# Side-chain chemistry of a nanobody against *Burkholderia pseudomallei* acyl carrier protein

A surface that mixes charged and nonpolar groups poses a chemical problem: a binder must cover the hydrocarbon without stripping water from charges that it cannot pair. The largely helical site on the acyl carrier protein of *Burkholderia pseudomallei* was such a surface, with arginines and carboxylates lying among alanines, prolines and leucines.

Target sequence: SASPAASPPQPGDAPAPARLHAYLRDKLSQVLKLPPERIETDASFASYGVDSIMAMALITALEKELGSLPKTLFFEHESIEELGEYLLERQGQERACHASNV

Starting nanobody: QVKLEESGGGLVQAGGSLRLSCAASERTSNIKLAAWFRQAPGAEREFVAVIEWAGGKAYYADSVKGRFTISRDNAKVTVYLQMNNLKREDTAVYFCAVDTESSPYDFYGTFDYWGQGTQVTVSS

Predicted complex (target, then binder):
């Protein structure tokens, strides 16, 4: 891919949570068939009717872009805010592992 | 293609207030994030505030927290920055920026579209 995915995080850029929330809101919107404005980042996934079947569909959609994810993702992280914190921590670890290879 | 036009900058005494506006093009816009950045002479661009368009949740740099408020008007496709209790350190060119795509690819990346900037000068 020609995208700038290899760029390191920079202090002073917009907070990563905002971008990640927009991404997750879009994915939930697509799977749940709800407008993005109906999706609140601090509401539980259960409040939108996410059951185990729908959780697996969401995991499958996320894995297409984020790589392998725990099957328990939507049980361990109950909201976009909680899931976002996990994904940011995971991405930070991956960037740290690749820093010496740049 | 989104065009951004900032307005509302100017000269203000320390302790005063200004409200910046950034109007997006009238064409259908799928804005996901809107933000303000600033750049003082000889300094690097720095983040000021960002708002999640759909939910209205806002985030601020520590240096402006409690003094600045970002907001948006969906009908006018406009983002605002209310700046109160201005300090000399707030003197800078202020830029608005928007993203119209959601992507997992660069959670830390730059914005898709940028305005030309508007000068804010705070005198003592």

Binding was never measured, and all structures and outcomes described here were computational predictions. Each candidate was compared with the parent sequence, the best design at that point. Edited residues always belong to the binder, and numbering is sequential along each chain rather than by an antibody scheme.

## Tyr108→Arg

This CDR3 edit was predicted to be beneficial. The tyrosine had rested against target Pro9, Ala16 and Arg95, whereas arginine lay against target Asp13, an acidic neighbour that plausibly suited a cation. Binder Lys32 also gained close contact with target Asp26. The candidate became the parent sequence.

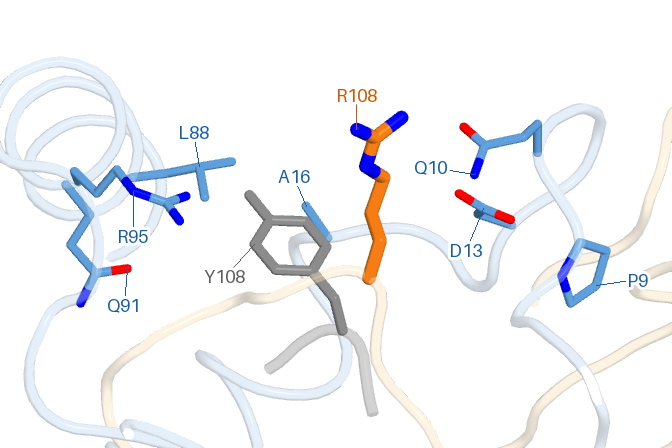
Tyr108→Arg near target Pro9, Asp13, Ala16 and Arg95, with the old side chain gray, the new one orange and target residues blue. Dashes in these pictures mark polar contacts in a single prediction; the description keeps to bonds found in a majority of the models.

## Phe111→Ala

Truncating Phe111 in CDR3 was predicted to be deleterious, and the edit was dropped. The ring had covered target Ala14; with alanine, the binder could not be placed reliably. A methyl group probably offered too little nonpolar surface.

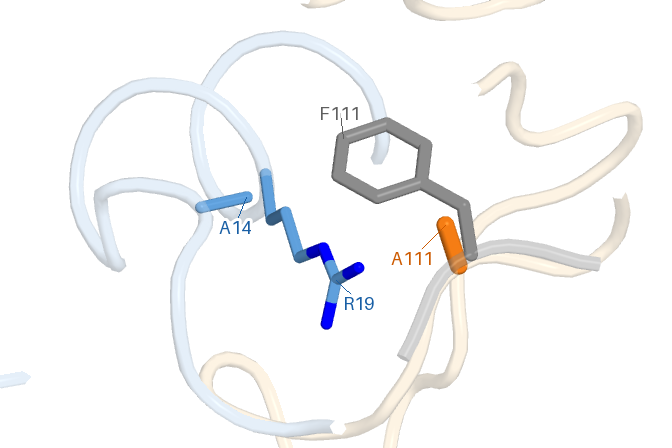
Phe111→Ala beside target Ala14 and Arg19.

## Pro104→Met

Methionine at this CDR3 position was predicted to be damaging and was not kept. Proline had contacted target Tyr23, Glu65 and Leu66, with a backbone hydrogen bond to Gln91. Methionine only grazed target Arg19, and binder Tyr105 lost its hydrogen bond to the target Glu65 backbone. A flexible chain may have failed to hold the loop's shape.

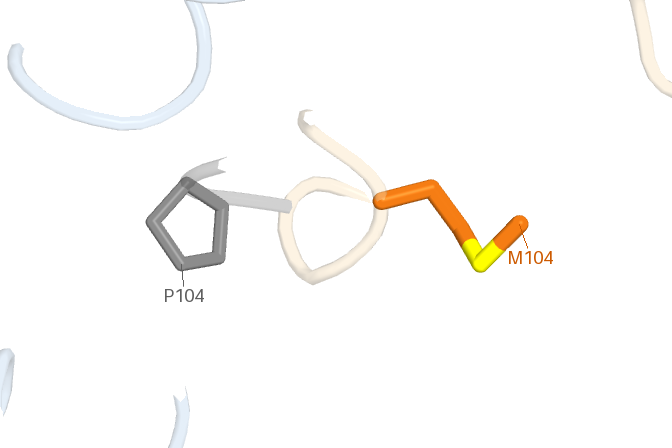
Pro104→Met, with the old binder laid onto the new pose and no target residue close enough to draw.

## Pro104→Thr

The prediction for threonine was also deleterious, so proline stayed. Only glancing contacts with target Arg19, Tyr23 and Glu65 remained at this position, and binder Tyr105 again lost its hydrogen bond. Similar losses with two dissimilar replacements suggested that proline's backbone constraint mattered.

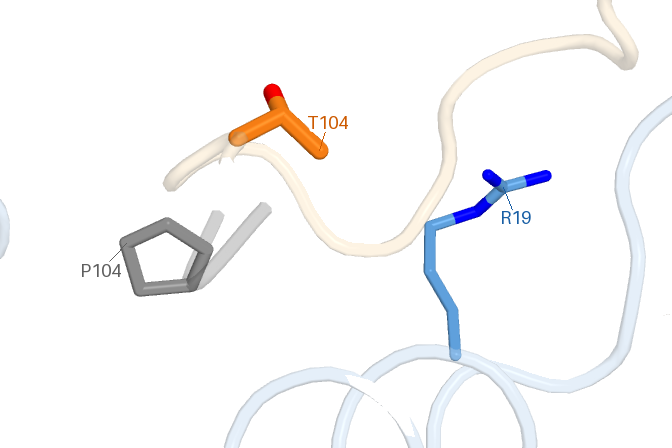
Pro104→Thr near target Arg19, with the old binder laid onto the new pose.

## Ala54→Asn

In CDR2, Ala54→Asn was predicted to be severely damaging and was rejected. Alanine had nestled against target Arg25, Pro36 and Glu37, whereas the candidate yielded no dependable arrangement. The larger, polar amide may have been hard to accommodate there.

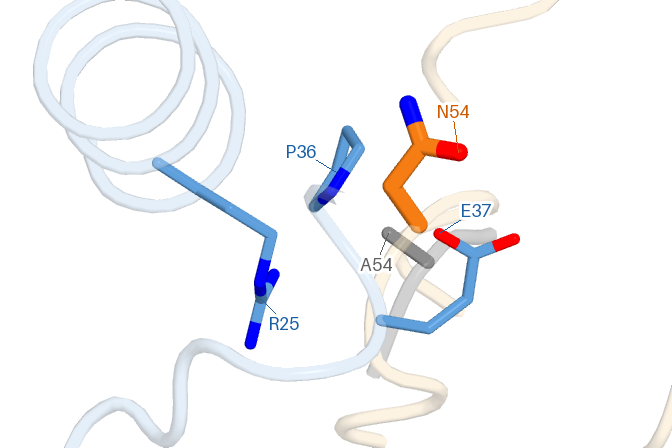
Ala54→Asn beside target Arg25, Pro36 and Glu37.

## Glu52→Gln

A strongly deleterious effect was predicted for this CDR2 edit. Glutamate had contacted target Ala18, hydrogen-bonded to His21 and formed a salt bridge with Arg25; glutamine left the binding geometry uncertain. Because the amide preserves size while removing charge, the ion pair was the likeliest critical loss. Glutamate was retained.

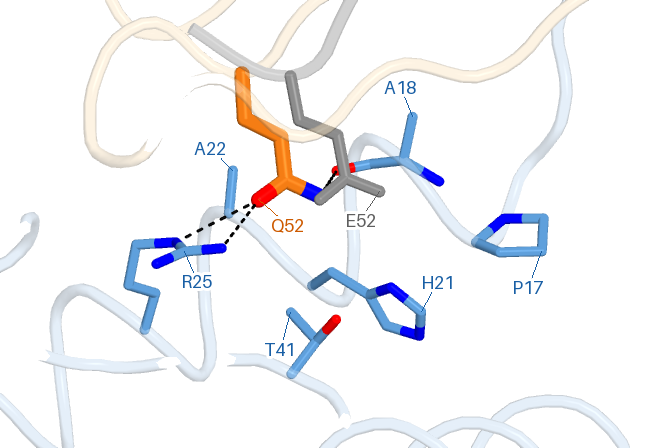
Glu52→Gln among target Ala18, His21, Arg25 and Thr41.

## Tyr59→Val, Thr110→Val and Asp112→Phe

Together, these edits were predicted to be severely damaging, and all were discarded. Tyr59 in CDR2 had covered target Pro15 and Ala18 and hydrogen-bonded to His21. In CDR3, the Thr110 backbone had bonded to target Arg19, while Asp112 had no consistent partner. No reliable complex emerged. Loss of the phenol was a plausible cause, but no single edit could be blamed.

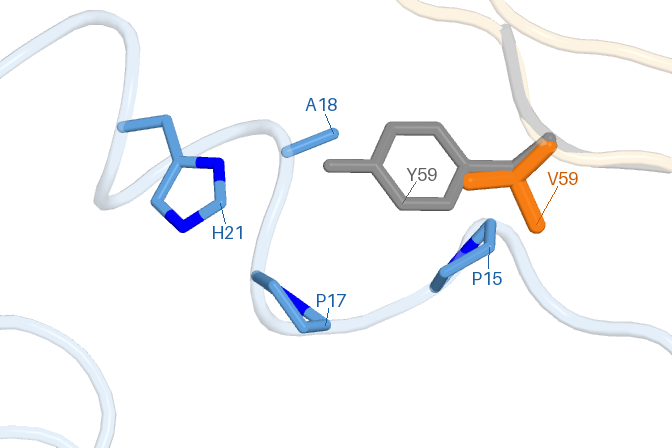
Tyr59→Val near target Pro15, Ala18 and His21, with the variant laid onto the earlier design's pose.

## Gly55→Val, Pro104→Thr and Phe107→Ser

This combination was predicted to be deleterious and was set aside. Gly55 in CDR2 had only brushed target Arg25, Pro104 had met target Tyr23, Glu65, Leu66 and Gln91, and Phe107 in CDR3 had no stable contact in the parent sequence. The candidate's placement was uncertain. Pro104→Thr had been unfavourable alone, so the result said little about its companions.

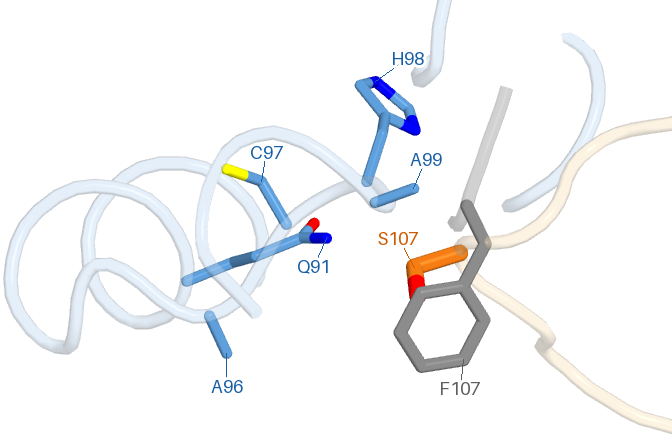
Phe107→Ser near target Gln91, Ala96, Cys97 and His98.

## Tyr105→Pro

Proline at position 105 of CDR3 was predicted to be damaging, and tyrosine stayed. Tyrosine had hydrogen-bonded to the target Glu65 backbone and leaned on Leu66 and Gln91. Proline made only a backbone hydrogen bond to target Gln91, and binder Pro104 lost contact with target Leu66. Consecutive prolines may have overconstrained the loop, outweighing a new salt bridge between binder Asp106 and target Arg95.

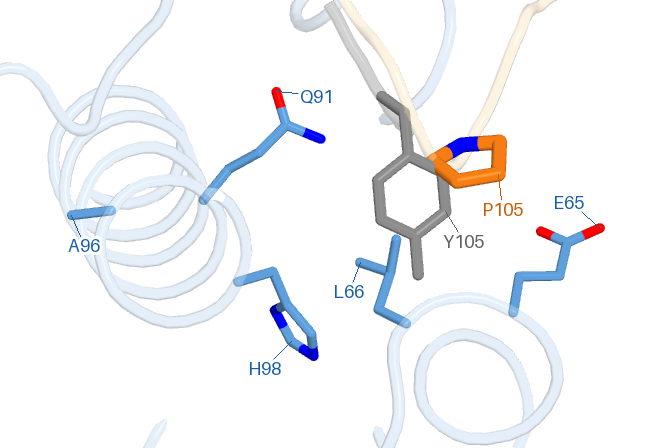
Tyr105→Pro beside target Glu65, Leu66 and Gln91.

## Gly55→Asp

This edit was predicted to be deleterious and was not adopted. Aspartate formed a salt bridge with target Arg25, which glycine had scarcely reached. However, binder Ala54 lost contact with target Pro36, and binder Lys32 lost its close fit against target Asp26. The added ion pair apparently did not repay these losses.

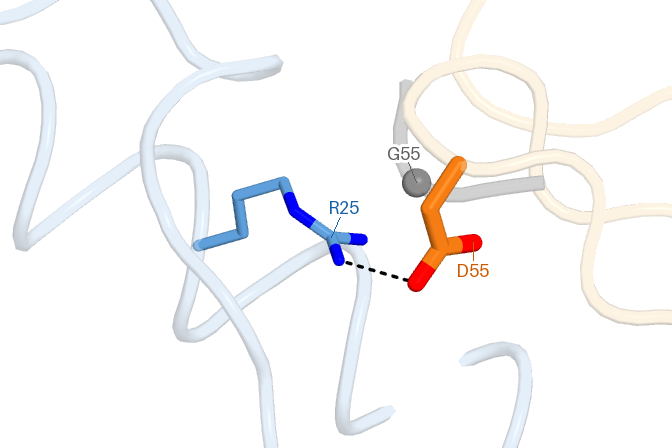
Gly55→Asp beside target Arg25.

## Asp106→Phe

The predicted effect of this CDR3 edit was neutral, leaving the parent sequence unchanged. Aspartate had only skimmed target Arg19; phenylalanine reached target Ala16, Leu20, Leu88 and Gln91, with a backbone hydrogen bond to the last. Losses elsewhere, including the bond from binder Tyr105 to target Glu65, may have cancelled the benefit of burying the ring.

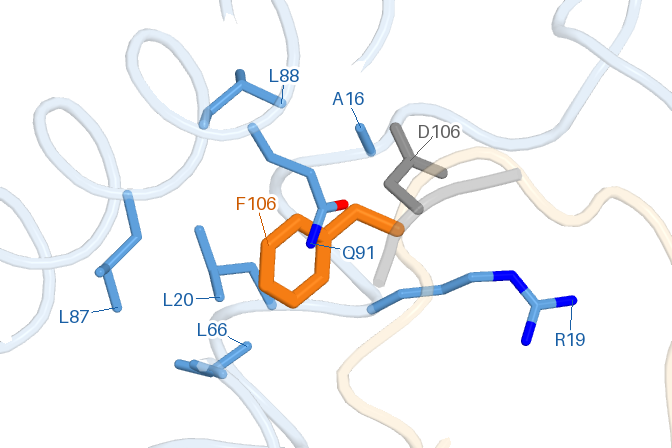
Asp106→Phe among target Ala16, Leu20, Leu88 and Gln91.

## Gly55→Val

On its own, Gly55→Val was predicted to be advantageous, and it was carried forward. Valine extended glycine's marginal contact into a fit against target Arg25, Pro36 and Glu37, suggesting that this spot suited a compact nonpolar group. The binder also shifted: its Val50 moved from target Pro15 to Ala18, and its Tyr105 backbone bonded to target Gln91. The gain may therefore have been partly indirect.

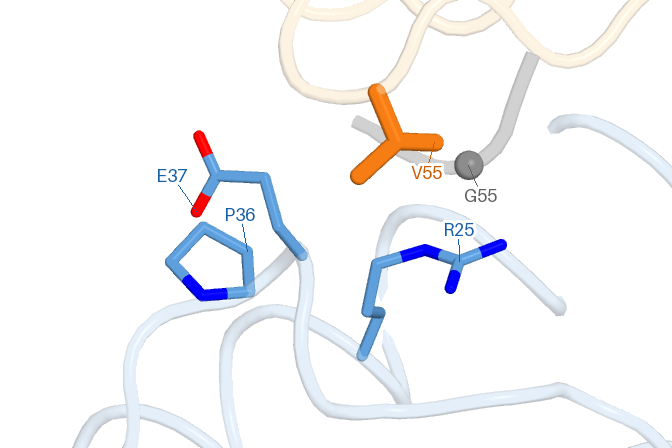
Gly55→Val beside target Arg25, Pro36 and Glu37.

## Phe107→Met

Replacing Phe107 with methionine was predicted to be damaging. In the new parent sequence, phenylalanine had lain against target Arg19, Leu20, Tyr23 and Leu66, with backbone hydrogen bonds to Arg19 and Gln91. Methionine met only target Leu20 and Gln91, and the binder moved again. The rigid ring probably filled this patch better, and it was retained.

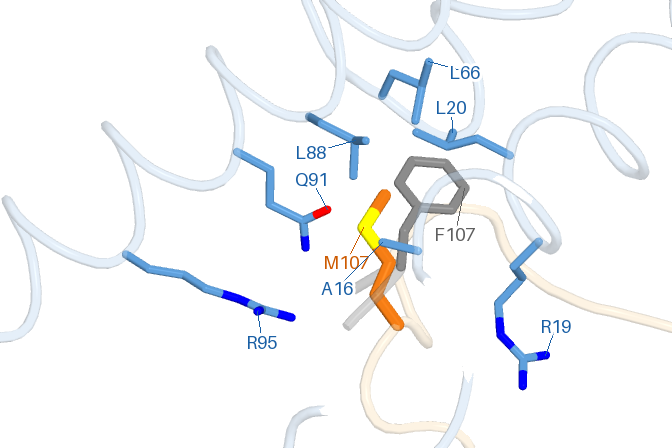
Phe107→Met among target Arg19, Leu20, Leu66 and Gln91.

## Leu33→Val, Ser103→Thr and Tyr105→Val

These edits were jointly predicted to be beneficial, and all entered the parent sequence. In CDR1, Val33 kept leucine's contact with target Arg19 but not Ala18. In CDR3, Thr103 brushed target Arg19, where serine had lacked a regular partner. Val105 preserved tyrosine's contact with target Glu65 and backbone bond to Gln91, and added Tyr23 and Leu66.

Nearby, binder Phe107 gained target Leu88, while binder Pro104 left target Tyr23 and Glu65. The β-branched residues may have reseated the loops, although their separate contributions were unresolved.

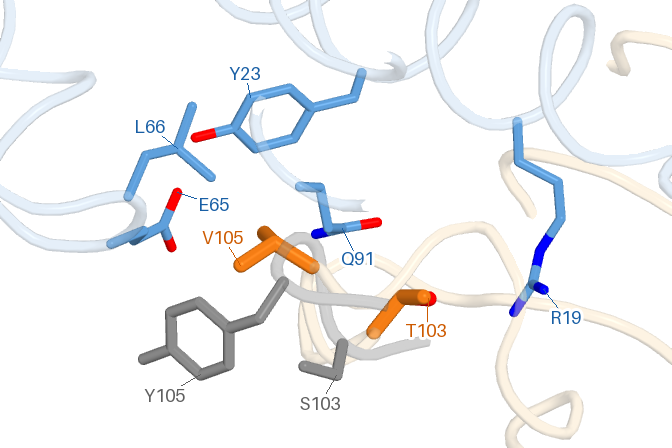
Tyr105→Val and Ser103→Thr near target Arg19, Tyr23, Glu65, Leu66 and Gln91.

## Glu52→Asp

Shortening Glu52 to aspartate was predicted to be tolerated, without gain, so glutamate stayed. Both acids formed the salt bridge with target Arg25. Alongside the glutamine result, this suggested that charge mattered more than length.

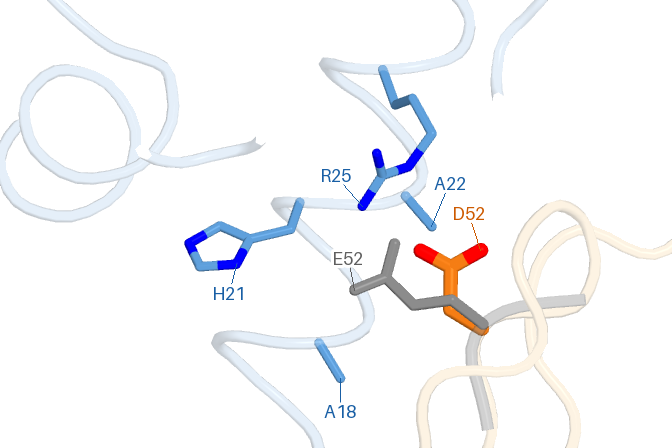
Glu52→Asp near target Ala18, His21, Ala22 and Arg25.

## Asp99→Tyr

For Asp99→Tyr in CDR3, the prediction was strongly deleterious, and the edit was rejected. Tyrosine still lay against target Arg19, but aspartate's salt bridge to that residue was gone. The binder probably now covered a cation without compensating its charge.

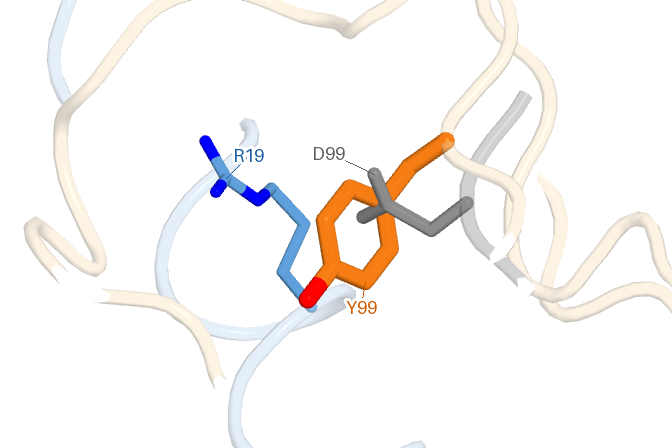
Asp99→Tyr beside target Arg19.

## Val105→Ser

Serine was predicted to be neutral here, and valine remained. The contacts with target Tyr23, Glu65 and Leu66 disappeared, but the backbone hydrogen bond to Gln91 survived. Binder Thr103 and Phe107 took up target Glu65 and Leu66, respectively, which may have compensated.

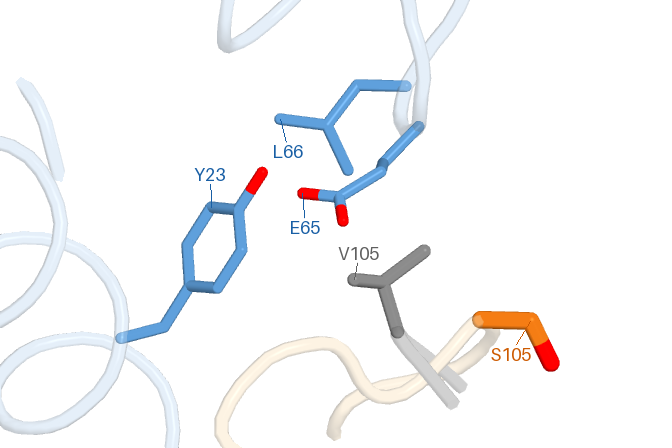
Val105→Ser beside target Tyr23, Glu65 and Leu66.

## Val55→Ala

Trimming Val55 to alanine was predicted to be tolerated but no better, so it was not carried forward. Alanine kept contact with target Arg25 and lost Glu37, while binder Lys57 gained a hydrogen bond to target Thr41. A methyl group seemed sufficient in this background.

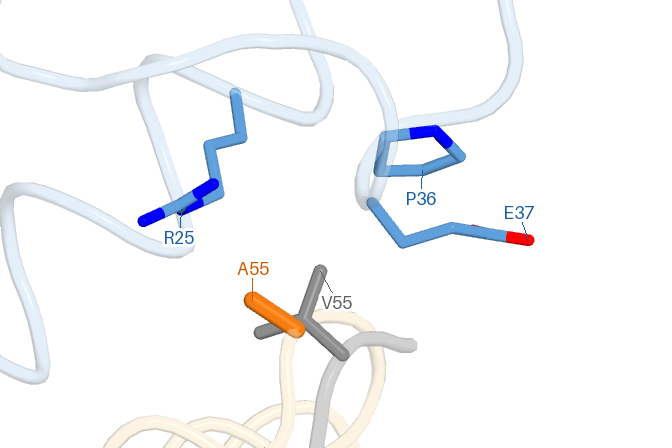
Val55→Ala near target Arg25, Pro36 and Glu37.

## Asp106→Asn

This edit was predicted to be advantageous and was kept. Aspartate had formed a salt bridge with target Arg95, whereas asparagine only grazed target Arg19 and Gln91, so local contacts did not explain the gain. Elsewhere, binder Glu52 and Arg108 gained hydrogen bonds to target Thr41 and Gln91, respectively, although binder Val105 left target Tyr23 and Leu66. The benefit may have arisen from this wider adjustment.

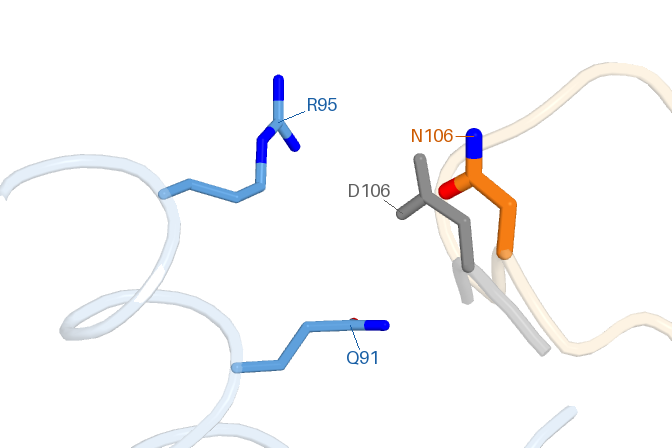
Asp106→Asn near target Gln91 and Arg95.

## The accumulated edits

The best design combined Leu33→Val, Gly55→Val, Ser103→Thr, Tyr105→Val, Asp106→Asn and Tyr108→Arg. It was predicted to be far better than the starting nanobody, and its interface was modelled with confidence.

Final sequence: QVKLEESGGGLVQAGGSLRLSCAASERTSNIKVAAWFRQAPGAEREFVAVIEWAVGKAYYADSVKGRFTISRDNAKVTVYLQMNNLKREDTAVYFCAVDTESTPVNFRGTFDYWGQGTQVTVSS

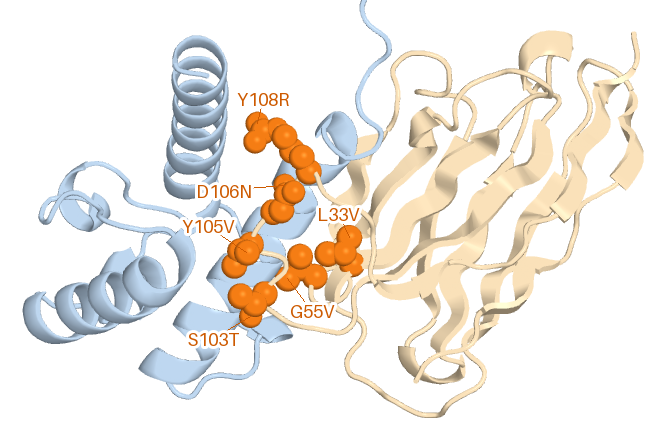
The final complex, with the target pale blue, the binder pale orange and side chains that differ from the start as orange spheres.

The predictions favoured a binder that answered target Arg19 and Arg25 with carboxylates: aspartate at position 99 and either acid at 52. In the final model, target Arg19 was also held by the backbones of binder Phe107, Gly109 and Thr110, while binder Lys32 and Lys57 paired with target Asp26 and Glu81. Aromatic rings were preferred at binder 107, against target Leu20 and Tyr23, and at binder 111, beside target Pro15 and Arg19.

Around this core, the predictions favoured small nonpolar binder residues near target Pro36, namely alanine at 54 and valine or alanine at 55. In CDR3 they preferred proline at 104, neutral asparagine at 106 and arginine at 108, facing target Asp13, while position 105 accepted valine or serine. They argued against removing either key acid, replacing those rings or Pro104, adding proline at 105, or placing asparagine at 54 or aspartate at 55. An extra salt bridge or buried ring brought no predicted gain in the candidates that added one at 55 or 106 at the cost of contacts elsewhere.